# Reworking a nanobody against an archaeal lipoate–protein ligase

The starting design was a nanobody that sat against strands and loops of a lipoate–protein ligase from an Altiarchaeota archaeon. All structures and binding effects here are computed estimates, untested by experiment.

Target: MELHEVDHKVPNGKLIRIKAALMGNSIQQITITGDFFLHPEERIVELERVLVGYEVDERKITSITNRILSGTTMVGISSNELTKAIMKLRSI

Starting nanobody: QVQLVETGGGLVQAGGSLRLSCAASGNPISDYGLGWYRQAPGKQRELVAAILSDGLTGYADSVQGRFTISRDNAKNAVYLQMNSLTPEDTAVYFCNASRSYSDGGRLRDNYWGQGTQVTVSS

Predicted starting complex, target first:
Amino acid sequence: MELHEVDHKVPNGKLIRIKAALMGNSIQQITITGDFFLHPEERIVELERVLVGYEVDERKITSITNRILSGTTMVGISSNELTKAIMKLRSI
Amino acid sequence: QVQLVETGGGLVQAGGSLRLSCAASGNPISDYGLGWYRQAPGKQRELVAAILSDGLTGYADSVQGRFTISRDNAKNAVYLQMNSLTPEDTAVYFCNASRSYSDGGRLRDNYWGQGTQVTVSS
Repeated sequence: MELHEVDHKVPNGKLIRIKAALMGNSIQQITITGDFFLHPEERIVELERVLVGYEVDERKITSITNRILSGTTMVGISSNELTKAIMKLRSI
Repeated sequence: QVQLVETGGGLVQAGGSLRLSCAASGNPISDYGLGWYRQAPGKQRELVAAILSDGLTGYADSVQGRFTISRDNAKNAVYLQMNSLTPEDTAVYFCNASRSYSDGGRLRDNYWGQGTQVTVSS
């Protein structure tokens, strides 16, 4: 199991940090932090939970992120930027 | 620690304006994202507006164009200018300060004020 930390800078200024434990390309644990507001705030925790067991695959990550964050109010972050941040786990 | 105290609530007629203030004490707010939330009777608390540490703002759809959030780090304060108020804006408004830790912990620094009542009559 490999531990990874990636930083993703959103254009115009916010840092998103992803910490993940991977087994191969499969997410075993993931934590998403950053200077953003997201409401309902429980959706980020739900996203972290749902991602466990999935491979870091752009199609799957995009689909999951969009579904879980559908209908949320976000400041400083978007589903697209969060997907880009998670996909950096594959570049390691 | 950060303590937050909201002021500026009250009764206002529809179409009117109010300006809410939130004074912070303890730690400086410069590293915090700041938000205004509201809770109407029988409803869940909802985010109304947020302003991040670098000044980026965002608003709930229901208040976009009518409300403006601002911050003054030197005065350790955050404000909400509310224009064109309607009875649907009636709620207790809460100030929030939050930040995430860069060393990988979950965001745990999350402070709330006690709220200020805003009542909009027709």

Numbering is sequential along each chain and follows no antibody scheme. The binder's framework residue L47 lay against target F37, H39 and T73. In CDR2, A50 met target F37, L52 covered target K14, F36, F37 and V75, and D54 formed a salt bridge with that lysine. In CDR3, S100 hydrogen-bonded to the target's G34 backbone, and R106 paired with target E48.

Each step modified the best design so far, called the parent.

## Step 1: G58->T + S98->T

Under these replacements, predicted affinity went down. Binder G58 had grazed target V75, and S98 target F37. The variant could not be placed reliably, so crowding by the branched threonines is only a possible explanation.

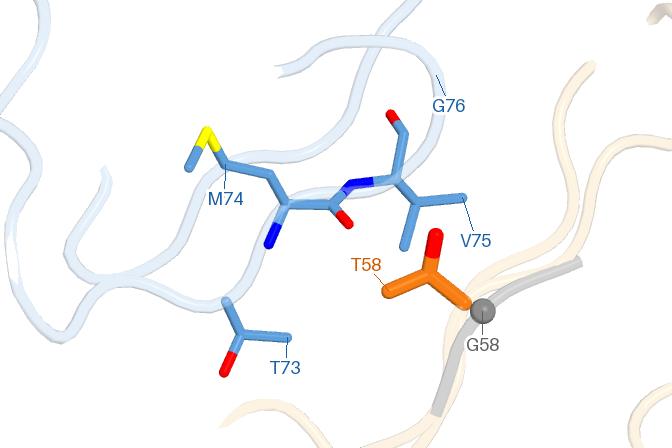
G58->T overlaid on the parent's pose near target T73 to G76, with old side chains gray, new ones orange and target residues blue. Only one of the repeated predictions is pictured each time, with dashes for its possible hydrogen bonds; some don't hold up in repeat predictions, and the text doesn't count them.

## Step 2: S100->L + S102->G

In silico, affinity improved over the parent, and both replacements were kept. The pose shifted: position 100 traded its hydrogen bond to target G34 for packing against target F37, while G102 now brushed target G34. Leucine suits an aromatic surface and glycine may have helped the loop settle, but their effects were not separated.

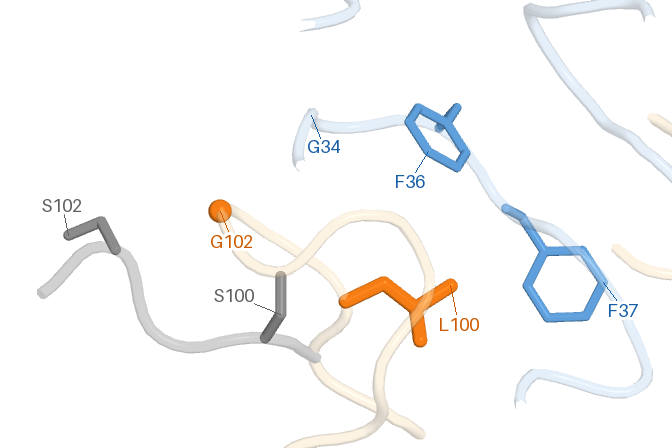
S100->L + S102->G near target G34, F36 and F37, with the old binder overlaid on the new pose.

## Step 3: G58->Q + R106->N

This pair gave a far looser predicted binder than the parent. G58 had lightly contacted target T73 and V75, and R106 target E41, V45 and E48. No reliable pose emerged; added bulk at 58 or lost positive charge near the glutamates could have hurt.

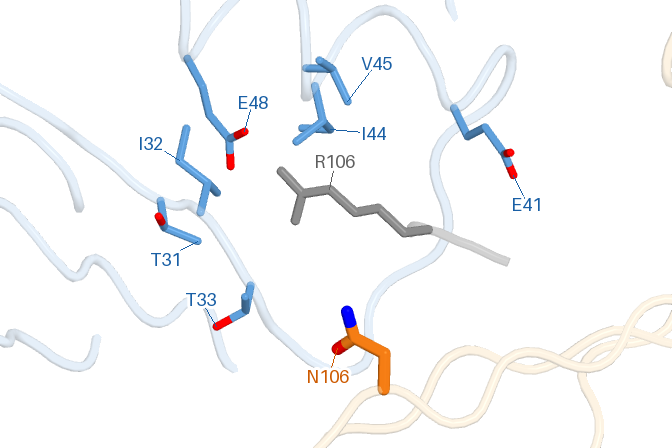
R106->N overlaid on the parent's pose near target E41, V45 and E48.

## Step 4: S98->F + D103->G

With these replacements, the modeled binder gripped far better, and both were carried forward. S98 had lacked a steady contact, whereas F98 rested against target F37, plausibly filling out the hydrophobic cluster around that ring. Position 103 shed its charge and skimmed target T33 as well as G34.

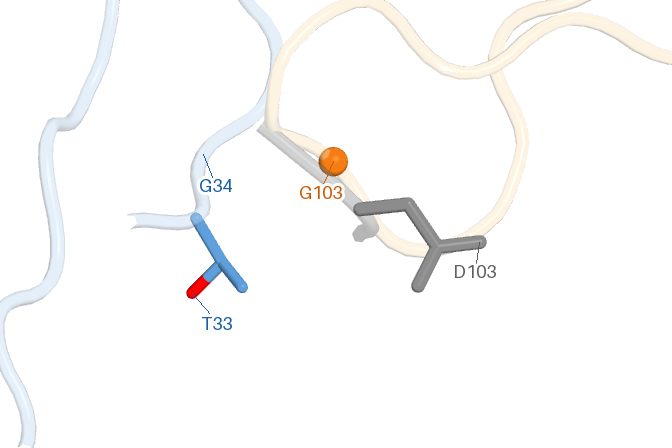
D103->G beside target T33 and G34.

## Step 5: Y59->S + L107->A

Under this pair, computed affinity went up, making it the new parent. Position 59 still grazed target T73, while A107 gave up leucine's packing on target F37. Binder G105 switched its backbone hydrogen bond from target F36 to L38, and R106 settled against target E41. Smaller side chains may have let CDR3 seat differently.

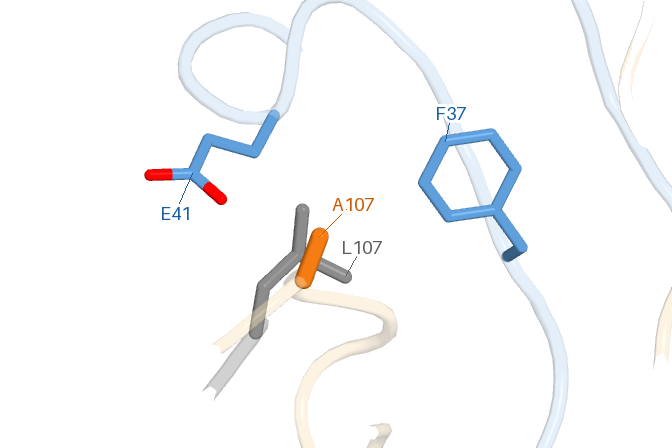
L107->A beside target F37 and E41.

## Step 6: G33->T + N110->S

In silico, affinity declined relative to the parent. Neither binder position touched the target steadily, before or after. L52 gained packing on target K14 and G105 lost its bond to target L38, suggesting an indirect effect on loop shape.

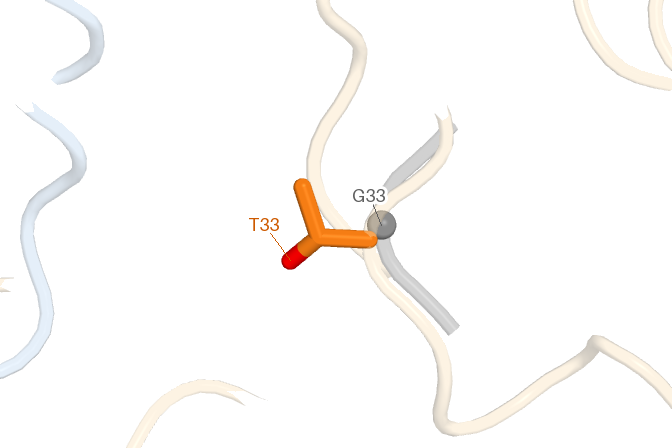
G33->T, with no target residue close enough to draw.

## Step 7: A50->G + L100->Y

The resulting binder was predicted to be much looser. Both original side chains had pressed on target F37. G50 merely brushed target V75, and Y100 hydrogen-bonded to the target's F36 backbone instead. L52 also left target F37, so a dismantled hydrophobic cluster is a likely cause.

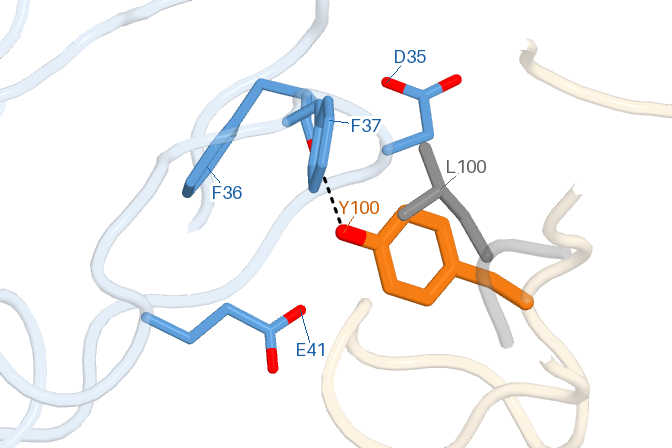
L100->Y near target D35, F36, F37 and E41.

## Step 8: D54->Q + F98->Y

With this pair, the expected grip was far worse. Glutamine removed the charge that paired with target K14, and tyrosine added a hydroxyl to the ring facing target F37. Either could be costly, but there was no dependable pose to inspect.

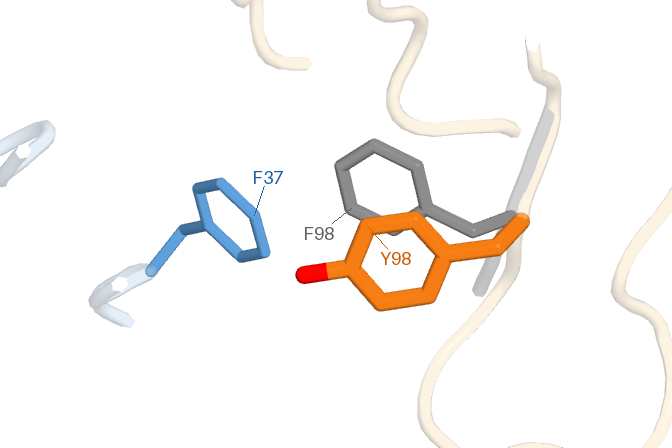
F98->Y overlaid on the parent's pose beside target F37.

## Step 9: L52->D + D54->W

Under these replacements, predicted affinity fell sharply, and the pose was uncertain. L52 had covered target F37 and V75, a greasy patch probably unsuited to aspartate. Tryptophan, meanwhile, could not reproduce D54's salt bridge to target K14.

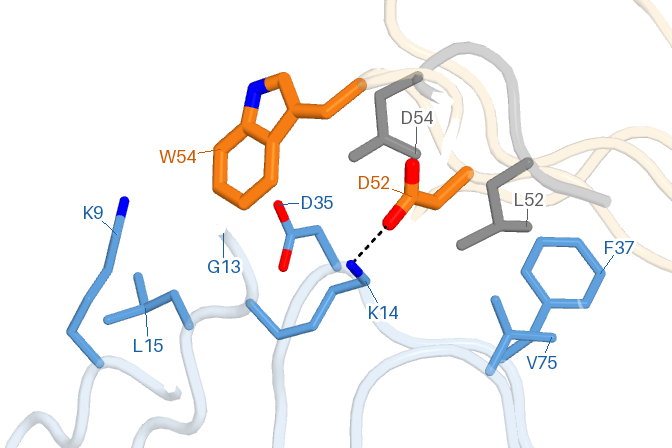
L52->D + D54->W near target K14, D35, F37 and V75.

## Step 10: L56->F + L100->D

In silico, affinity dropped far below the parent's. F56 kept leucine's contacts with target G13 and K14 and added target N12. D100, however, lost the packing on target F37 and found no steady partner. Putting a charge in the hydrophobic cluster seems the likelier problem.

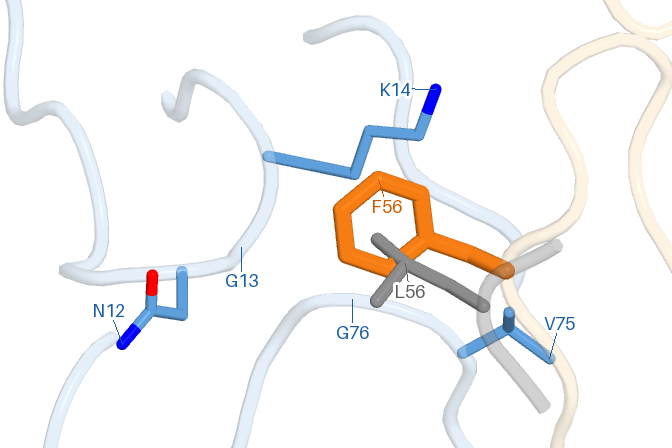
L56->F near target N12, G13 and K14.

## Step 11: G58->S + S59->H

This combination yielded a looser predicted binder. Where glycine had made only light contacts, S58 hydrogen-bonded to the target's M74 backbone and leaned on its V75. Position 59 still skimmed target T73. These contacts do not explain the decline.

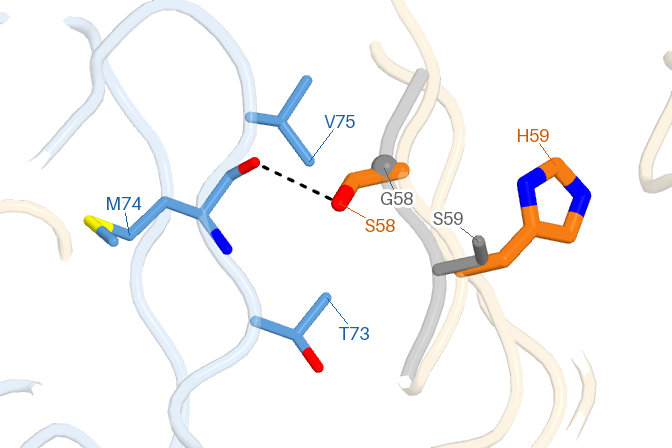
G58->S + S59->H beside target T73, M74 and V75.

## Step 12: D54->S + G104->I

With these replacements, the modeled binder held on far worse. S54 only grazed target K14, ending the salt bridge, and I104 added bulk without firm packing. CDR3 found new hydrogen bonds to target T33 and G34 but lost the one to target L38, apparently leaving too little to compensate.

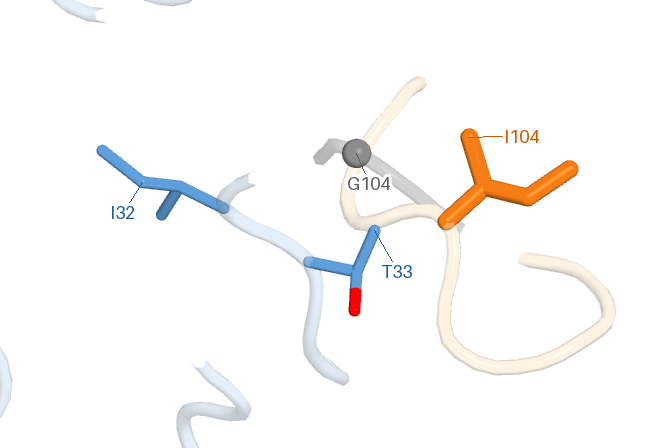
G104->I beside target I32 and T33.

## Step 13: D54->F + F98->Y

Under this pair, computed affinity fell steeply. F54 lay against target G13 and K14, while L56 lost both contacts. Y98 still met target F37. The missing salt bridge is a plausible cause, though the added hydroxyl may share the blame.

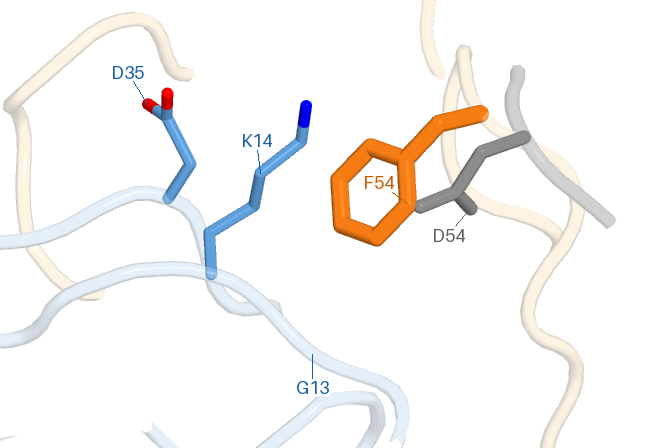
D54->F near target G13, K14 and D35.

## Step 14: L56->T + A107->I

In silico, affinity declined. The shorter T56 lost leucine's packing on target G13 and K14. I107 reached target F37, but L52 lost that contact, and the links to target L38 and E41 gained in step 5 disappeared. As with leucine, bulk at 107 may have hindered the loop's fit.

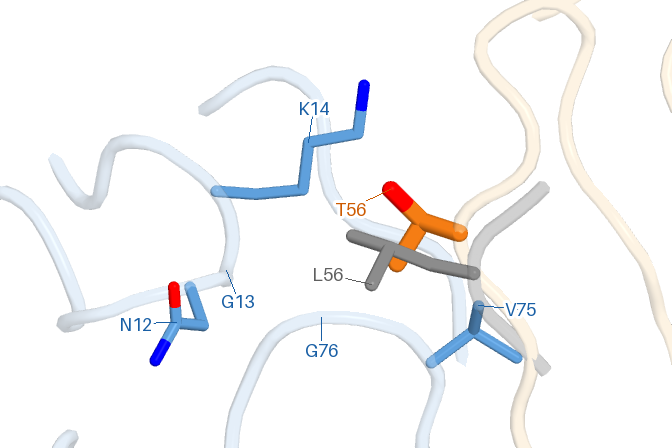
L56->T near target G13, K14, V75 and G76.

## Step 15: D54->W + L56->M

These replacements produced a binder expected to be looser than the parent. W54 exchanged the salt bridge for packing on target K14 and D35. M56 kept target G13 but swapped target K14 for G76. The new packing apparently could not replace what was lost.

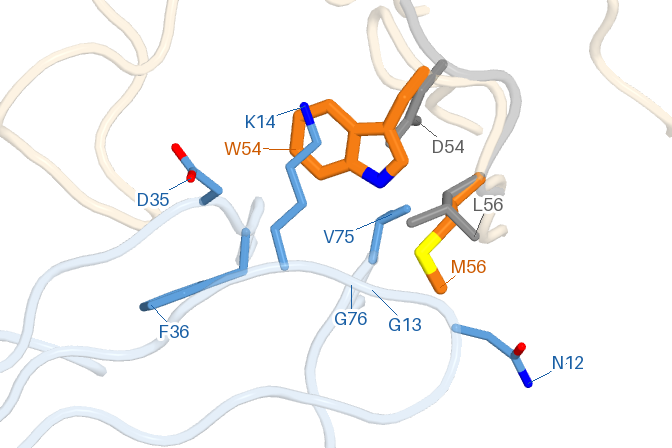
D54->W + L56->M near target G13, K14, D35 and G76.

## Step 16: G104->M + G105->Y

With this pair, the predicted grip was about the same, and the parent was retained. M104, like glycine, made only glancing contacts. Y105 nestled against target T33, F36, E41 and I44, its backbone hydrogen bond moving from target L38 to G34. The gains may have balanced a cost of reshaping the loop.

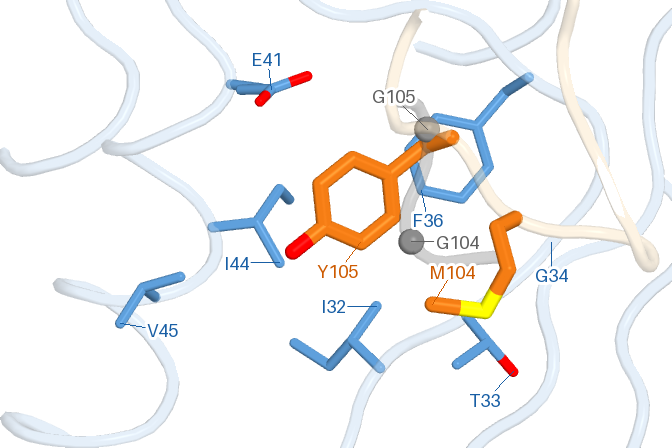
G104->M + G105->Y near target T33, G34, F36, E41 and I44.

## Step 17: D54->L + A107->S

Under these replacements, modeled affinity went down. S107 turned a light contact with target E41 into a hydrogen bond, but L54 met target K14 without a complementary charge. L56 also lost its packing on target G13 and K14, and L100 slid off target F37. Those losses probably outweighed the gains.

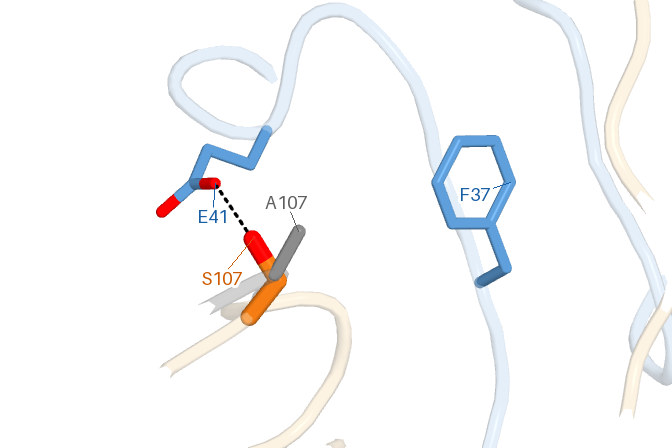
A107->S beside target F37 and E41.

## Step 18: F98->M + G104->W

In silico, affinity declined greatly. M98 still contacted target F37, but L100 no longer did. Unlike the lightly touching glycine, W104 lay against target R17 and made a backbone hydrogen bond with target G34, while G105 lost its bond to target L38. Poorer coverage of target F37 may explain the drop.

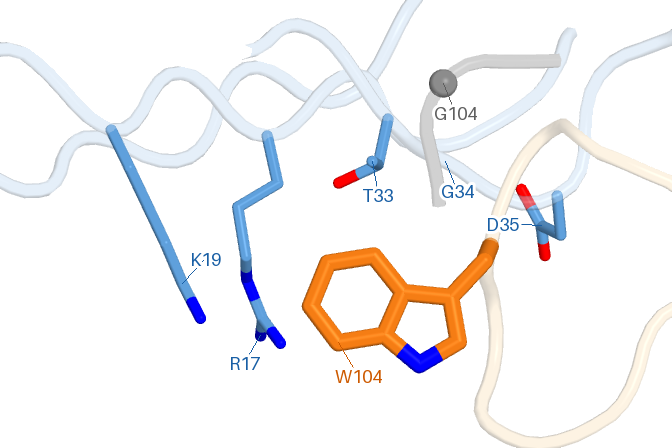
G104->W near target R17 and G34, with the old binder overlaid on the new pose.

## The best design

The step 5 design was best overall, with far stronger predicted binding than the start and a confidently modeled interface. It carried Y59->S + S98->F + S100->L + S102->G + D103->G + L107->A.

Final nanobody: QVQLVETGGGLVQAGGSLRLSCAASGNPISDYGLGWYRQAPGKQRELVAAILSDGLTGSADSVQGRFTISRDNAKNAVYLQMNSLTPEDTAVYFCNAFRLYGGGGRARDNYWGQGTQVTVSS

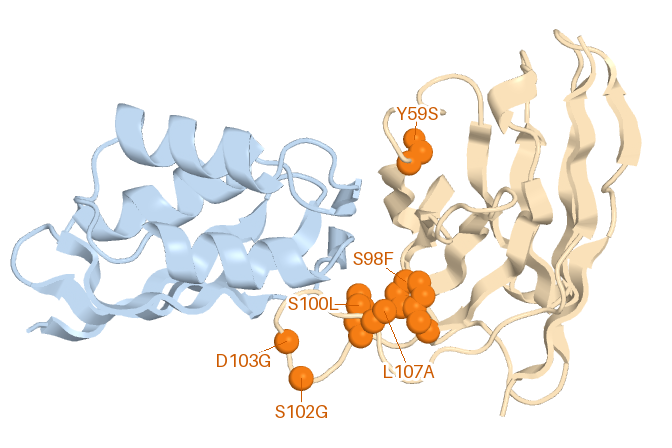
The final complex, with the target pale blue, the binder pale orange and side chains that differ from the start as orange spheres.

## What this target wants

The predictions favor a hydrophobic collar around target F37, built from binder L47, A50, L52, F98 and L100, with binder Y37 against target H39 alongside. They also favor an acidic side chain at 54 to pair with target K14, and leucine at 56 over target G13 and K14. In CDR3, the preferred design had a glycine-rich loop and a small alanine at 107, with G105 bonding to the target's L38 backbone and R106 resting on target E41.

The models argue against charged or hydroxyl-bearing replacements in the collar, removing the charge at 54, and enlarging G58. Because replacements always came in pairs, these single-position preferences remain inferences. Extra contacts alone were a poor guide: several variants gained hydrogen bonds or packing and still lost predicted affinity.